A proline sits in a helical stretch of this HNH endonuclease from Rhodobacterales, its rigid ring surrounded by valine, alanine and leucine. Charged and polar side chains border that oily patch, so a binder has two kinds of chemistry to deal with.

The target sequence: MNKIRKTISAGVPLKALRDVTNRLRFGPDAPQSDELIWIRPRDVENWYKPDPKNGAPRFRRRHSGMVAPGNWDRSTSPFGSHLKLNSIRQHFENGVPWEETKLFGWMLQQIEEKGRIDGCRNREELLDRYRRLDRIYDETKRTGRLRPHGSVNETRREHGGILVHINRNGTPLRDGGGMHRFAIAYSLDLEKVPAQLGVIHPDAVRSGVLKNLRQAPD

The starting design, a 66-residue minibinder with two helices: GMTLKEKAKMIFKELGKNFKERYKEQGKIIKKAKTSKNLKKVMREAQRMNRKYFILFQRVIRKYLD

Folding the sequences together gives this model.
């Protein structure tokens, strides 16, 4: 019951109102809900760090396209210090076996302590997960691209993809999941990857940065 | 063509109509959820309603602002 009510209320009426209000305020370049944008992974320097007491609320995917003023976009943690990113980069860039990465060791410890992590219950399942990541890396290297999350279903746009907020300077901030695909694209230094637009600062909207972010790769 | 004020008036009129219809569908889904033995089916219905009205709302926006 409660999950169904939350699903119903999350939704479409609030996004449609937001899209109309944004279009009236900012014109044709206004952000849209669940909008596909294209970012350079190496432009991401920070994670968004929620801090509700100080005007940096926890954002959800349903807030995609919201234009939020204030200083929320200064509440951040450095992206380069994250365990998952660093371990994936050590593997793909420096040839470190998965078993020797700090991430793998940490995940094994979670399995011992809690019985499971990310759907993996033992070492072999964990290795299989990361061997699948090797295949995704090889394919991504060969094609030079990630496919948009919504390329199969136009009606969802980019909902569920790599989530980024856009700070006042037009710089992407990471939030949410999708870290494996993002870290691969980061390691490969891809020029443009698909992302779900999250929350954007009005200074960035007024700067016109969305025109650039909407340009798909050649 | 239409002024921005005229466009806004038409948009809110058509969105209001869509919100009214969605509200009726939402009420039916909530009633089913109270008595259903298959809540996964009811969840799928709620998700379909959300997708339907996302499409309809975006059509109104495109009609007047694109």

All structures and effects described here are computed, and none has been confirmed by experiment. Each variant is made from, and compared with, the parent sequence, meaning the best design so far. The starting design has no reliable placement on the target.

## Tyr53Met

Predicted binding is weaker with Tyr53Met. The substitution trades an aromatic ring on the binder's second helix for a flexible chain, but neither version docks convincingly, so contacts cannot explain the drop.

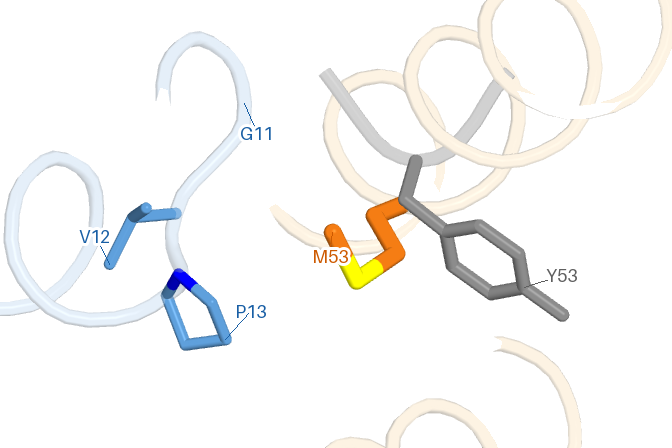
Tyr53Met near target Gly11, Val12 and Pro13, with the old side chain gray, the new one orange and target residues blue. Throughout, dashed lines are the polar contacts of just the one model drawn; only those that persist from model to model count as bonds in the text.

## Arg22Leu + Gln47Met + Gln58Met

Arg22Leu + Gln47Met + Gln58Met also weakens predicted binding. Polar side chains on both helices become hydrophobic, yet the binder's placement stays uncertain, and no single substitution can be blamed.

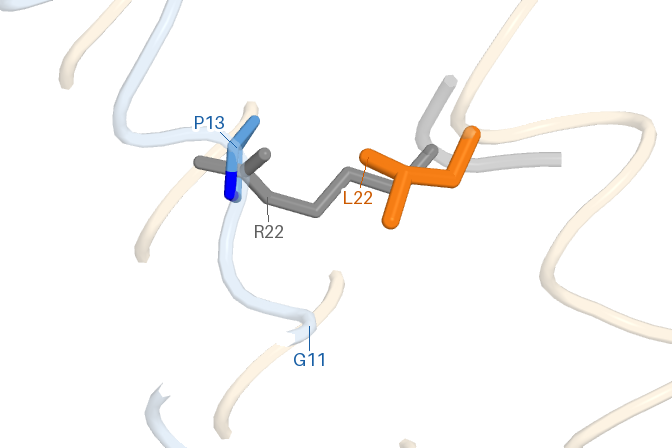
Arg22Leu near target Gly11 and Pro13, with the old binder laid onto the new pose.

## Met43Gln

With Met43Gln, predicted binding is stronger, and this variant becomes the parent sequence. The binder now settles into a defined position, where Gln43, on the second helix, rests against target Lys3 and Thr7 and hydrogen-bonds to the threonine. Methionine is poorly suited to that bond, so the new amide plausibly helps locate the helix.

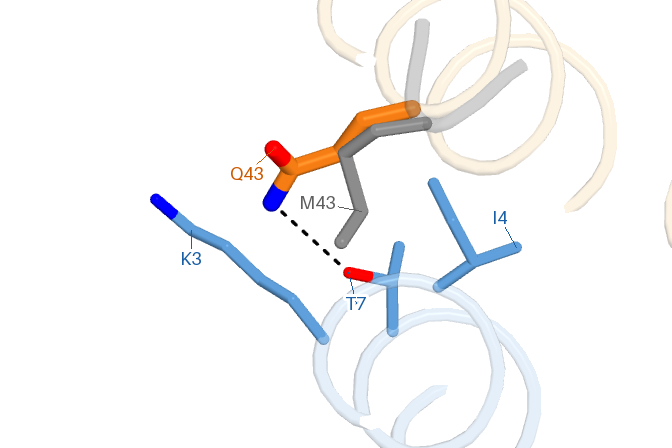
Met43Gln beside target Lys3, Ile4 and Thr7.

## Phe54His

Phe54His leaves predicted binding about the same and is not kept. On the second helix, phenylalanine lies against target Thr155, whereas histidine only grazes Arg157. Binder Asn50 also loses contact with target Gly11, at little apparent cost.

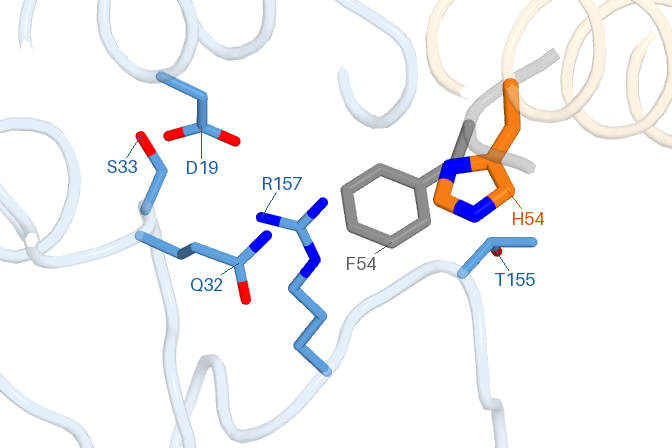
Phe54His among target Asp19, Gln32, Thr155 and Arg157.

## Asp66Arg

Asp66Arg gives weaker predicted binding. The binder's last residue forms a salt bridge with target Arg23 in the parent sequence, while the variant has no dependable pose. Bringing like charges together probably turns attraction into repulsion.

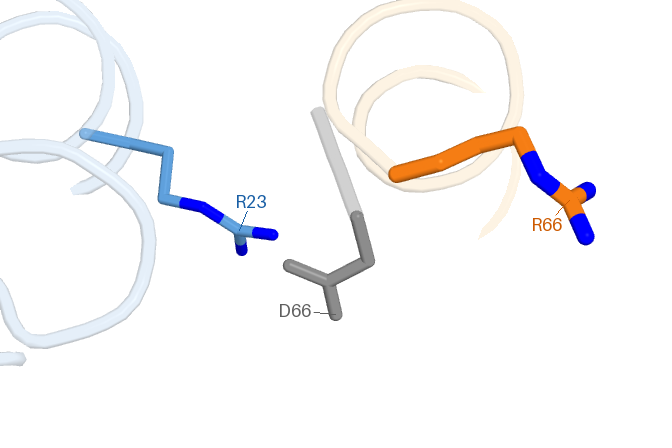
Asp66Arg beside target Arg23.

## Gln58His

Predicted binding hardly moves with Gln58His. This second-helix position gives up a hydrogen bond to target Asp19 and instead leans on Arg157 and hydrogen-bonds to it. The trade seems even, and glutamine stays.

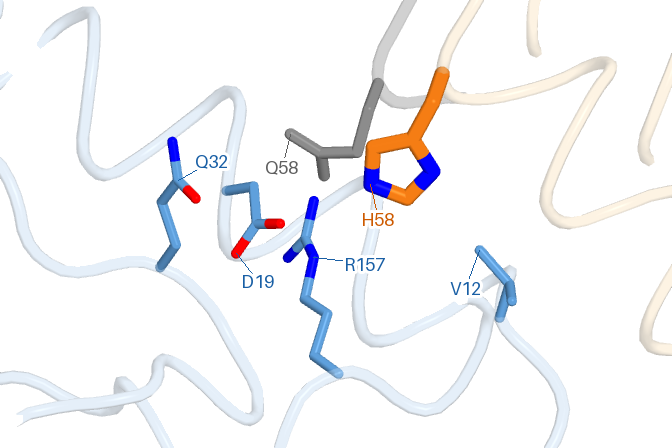
Gln58His with target Val12, Asp19, Gln32 and Arg157.

## Gln43Glu + Asn50Gly + Gln58Val

For Gln43Glu + Asn50Gly + Gln58Val, predicted binding is far weaker, and the docking becomes uncertain. All three original residues make hydrogen bonds from the second helix to the target: Gln43 to Thr7, Asn50 to the Thr7 backbone, and Gln58 to Asp19. Disturbing these together is a likely cause, and glycine may also loosen the helix, but the shares cannot be separated.

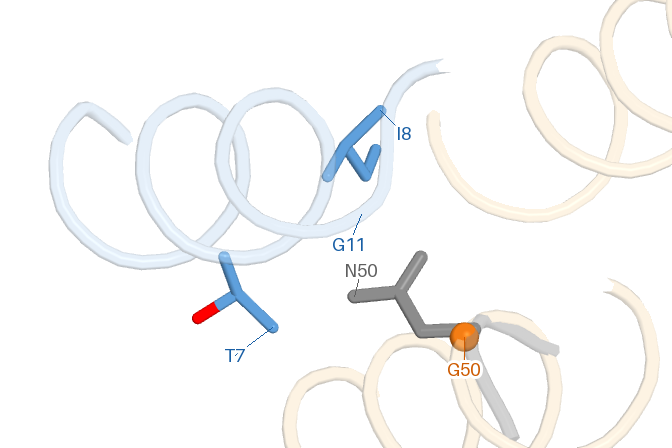
Asn50Gly near target Thr7, Ile8 and Gly11, with the variant laid onto the earlier design's pose.

## Phe12Arg

Phe12Arg makes predicted binding weaker. The phenylalanine, on the first helix, nestles against target Leu17 and Val20, and with arginine there the binder loses its defined placement. These hydrocarbon side chains presumably offer a charge nothing to replace the water it would shed.

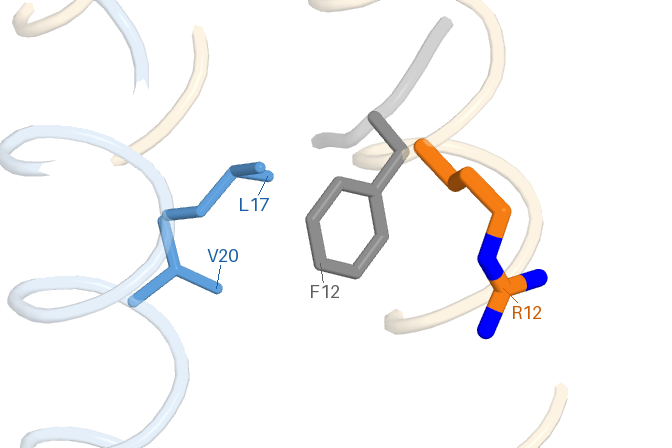
Phe12Arg beside target Leu17 and Val20.

## Arg22Tyr

Predicted binding is far stronger with Arg22Tyr, which joins Gln43 in the parent sequence. Arginine reaches from the first helix to hydrogen-bond with the backbone of target Ile8 and Gly11, whereas tyrosine lies against Pro13. Aromatic rings pair well with proline, which may explain why giving up hydrogen bonds pays.

The surroundings adjust too. Binder Tyr23 now meets target Pro13, and binder Asn50 and Phe54 reach target Val12, with Asn50 leaving Gly11. The gain may therefore reflect better coverage of the whole nonpolar patch.

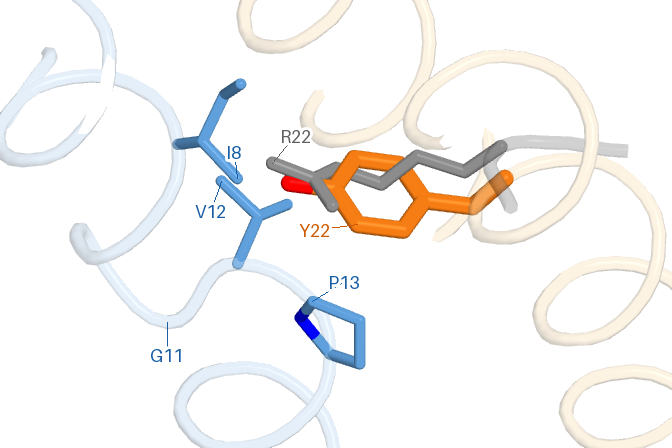
Arg22Tyr with target Ile8, Gly11, Val12 and Pro13.

## Phe54His alongside Tyr22

On this new parent sequence, Phe54His again leaves predicted binding essentially unchanged. Phenylalanine touches target Val12 and Thr155, while histidine touches Thr155 and Arg157. One neighbor appears to compensate for the other, and Phe54 stays.

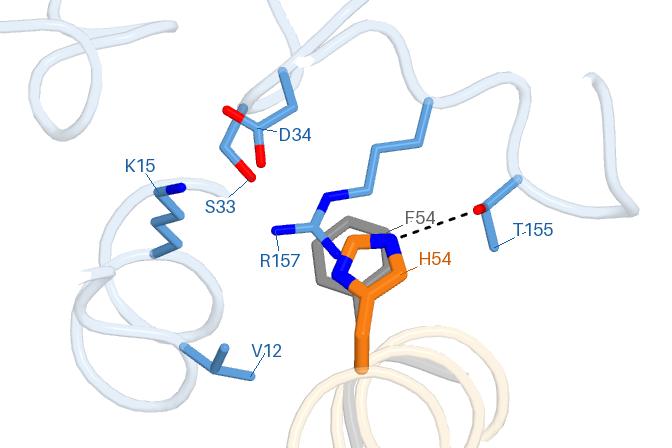
Phe54His among target Val12, Lys15, Thr155 and Arg157.

## Gln58Tyr

Gln58Tyr makes little difference to predicted binding and is set aside. In place of glutamine's hydrogen bond to target Asp19, tyrosine spreads across Gln32, Glu154 and Thr155 and bonds to the Glu154 backbone. Binder Phe54 also picks up target Lys15. Broader contact, then, need not improve a prediction.

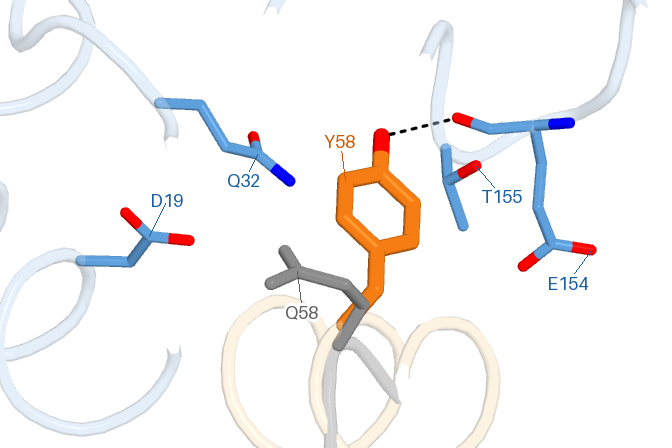
Gln58Tyr with target Asp19, Gln32, Glu154 and Thr155.

## Lys34Tyr

Predicted binding holds steady with Lys34Tyr, so lysine remains. Either side chain at this first-helix position merely brushes target Met1, which suggests it is too peripheral to matter much.

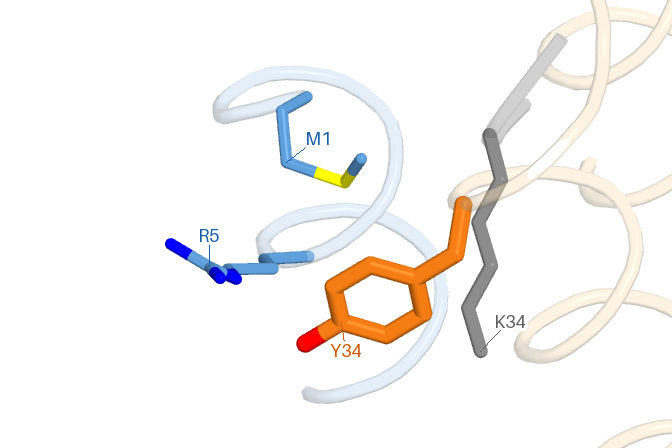
Lys34Tyr near target Met1 and Arg5.

## Tyr22Glu + Ala33Ile + Ile55Lys

Tyr22Glu + Ala33Ile + Ile55Lys leaves predicted binding far weaker, with no trustworthy pose. In the parent sequence, Tyr22 covers target Pro13, Ala33 fits against target Met1 and Ile4, and Ile55 meets target Thr155. The variant puts charges at two of these packing positions and extra bulk at the other. Any of them could hurt, and none is tested alone.

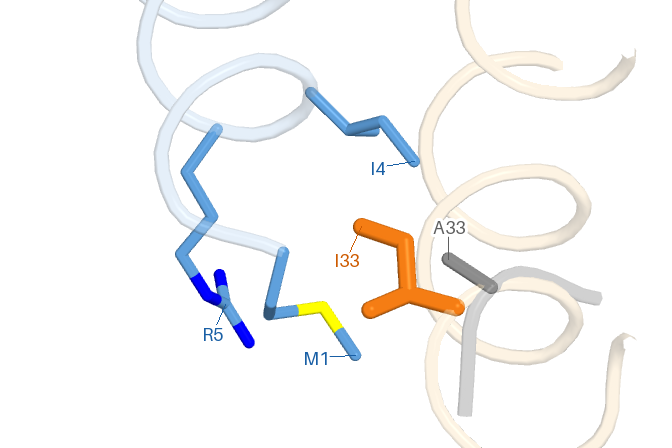
Ala33Ile near target Met1, Ile4 and Arg5, with the variant laid onto the earlier design's pose.

## Phe57Val

Predicted binding is weaker after Phe57Val. From the second helix, phenylalanine spans target Val12, Pro13 and Ala16, but valine reaches only Ala16. Binder Phe54 shifts from target Thr155 to Lys15, and binder Gln58 loses its hydrogen bond to target Asp19. The likely problem is contact lost with too little gained in return.

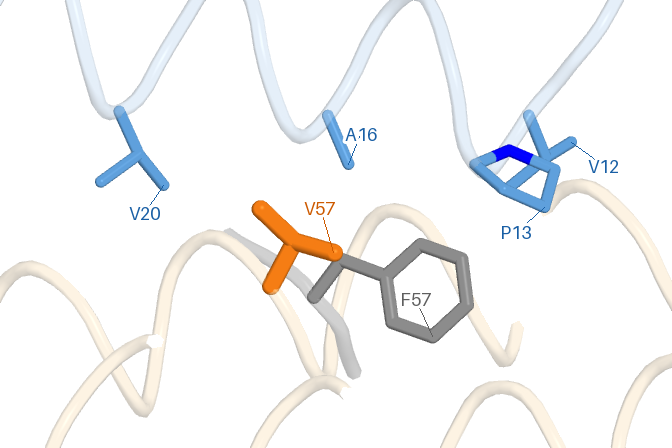
Phe57Val with target Val12, Pro13, Ala16 and Val20.

## Arg51Asn + Phe54His + Phe57Asn

Together, Arg51Asn + Phe54His + Phe57Asn strengthen predicted binding, and all three enter the parent sequence. Binder Arg51 only skims target Arg157, and Asn51 has no lasting partner. His54 keeps target Val12, leaves Thr155, and both touches and hydrogen-bonds to Arg157. Asn57, like valine before it, retains only target Ala16.

Farther along the second helix, Gln58 moves from target Asp19 to hydrogen-bond with Gln32 and rest on Thr155, while binder Arg62 gains a salt bridge to target Glu154. This polar network may outweigh the lost aromatic packing. Since Phe54His alone is neutral and the other two are not isolated, the credit belongs to the combination.

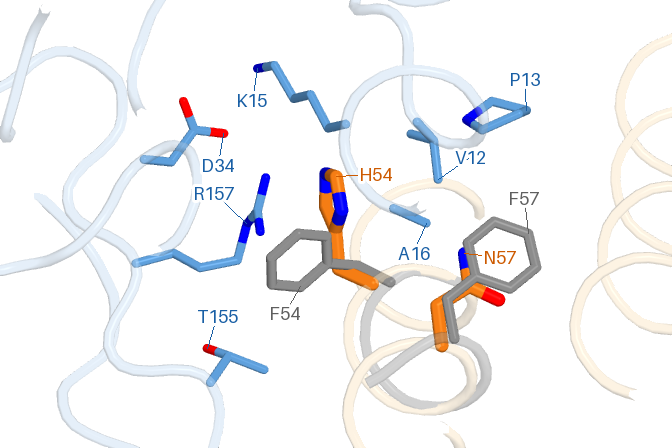
Phe54His and Phe57Asn among target Val12, Pro13, Ala16, Thr155 and Arg157.

## Phe12Ile

With Phe12Ile, predicted binding is about level, and the parent sequence stands. Isoleucine lacks the ring's steady contact with target Leu17 and Val20, and binder Ala8 parts from target Leu24. The contacts do not explain why this costs so little, though it hints that arginine's earlier trouble lies more in its charge than in the missing ring.

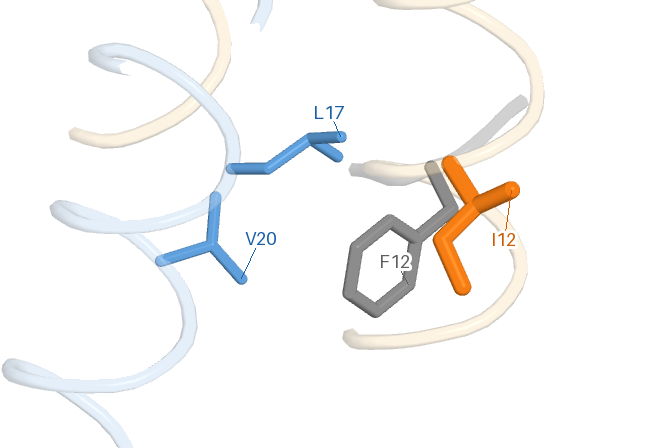
Phe12Ile beside target Leu17 and Val20.

## The best design and what the target wants

The best design carries Arg22Tyr + Met43Gln + Arg51Asn + Phe54His + Phe57Asn. Its predicted binding is far stronger than the starting design's, and its interface is modelled with confidence.

Its sequence: GMTLKEKAKMIFKELGKNFKEYYKEQGKIIKKAKTSKNLKKVQREAQRMNNKYHILNQRVIRKYLD

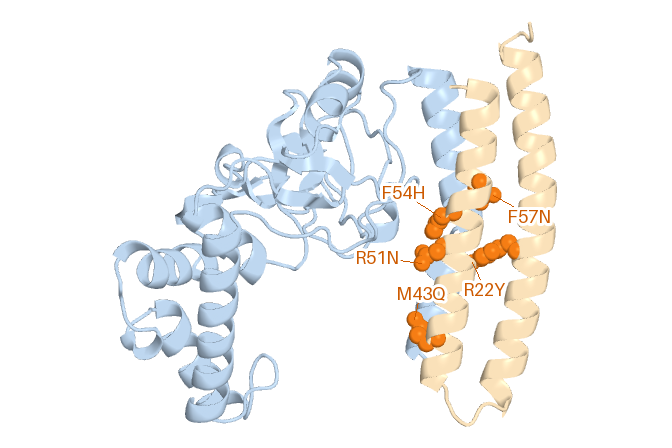
The whole final complex, with the target pale blue, the binder pale orange and side chains that differ from the start as orange spheres.

The predictions favor nonpolar cover for the target's helical surface, above all a tyrosine at binder position 22 against target Val12 and Pro13. At binder position 12, near target Leu17 and Val20, they favor a hydrophobic side chain, which need not be aromatic.

Around that core they favor matched polar partners: glutamine at binder position 43 for target Thr7, and an acid at position 66 for target Arg23. Binder Asn51, His54 and Asn57 are favored as a set, accompanied by hydrogen bonds and salt bridges from the second helix to the target's loops at Gln32, Glu154 and Arg157. Binder positions 34 and 58 tolerate the single substitutions tried.

The changes to avoid are arginine at binder position 12 or 66, and shrinking Phe57 to valine on its own. The largest predicted losses come from combinations that replace the binder's hydrogen-bonding amides at 43, 50 and 58, or that bring charge and bulk into its packing positions at 22, 33 and 55.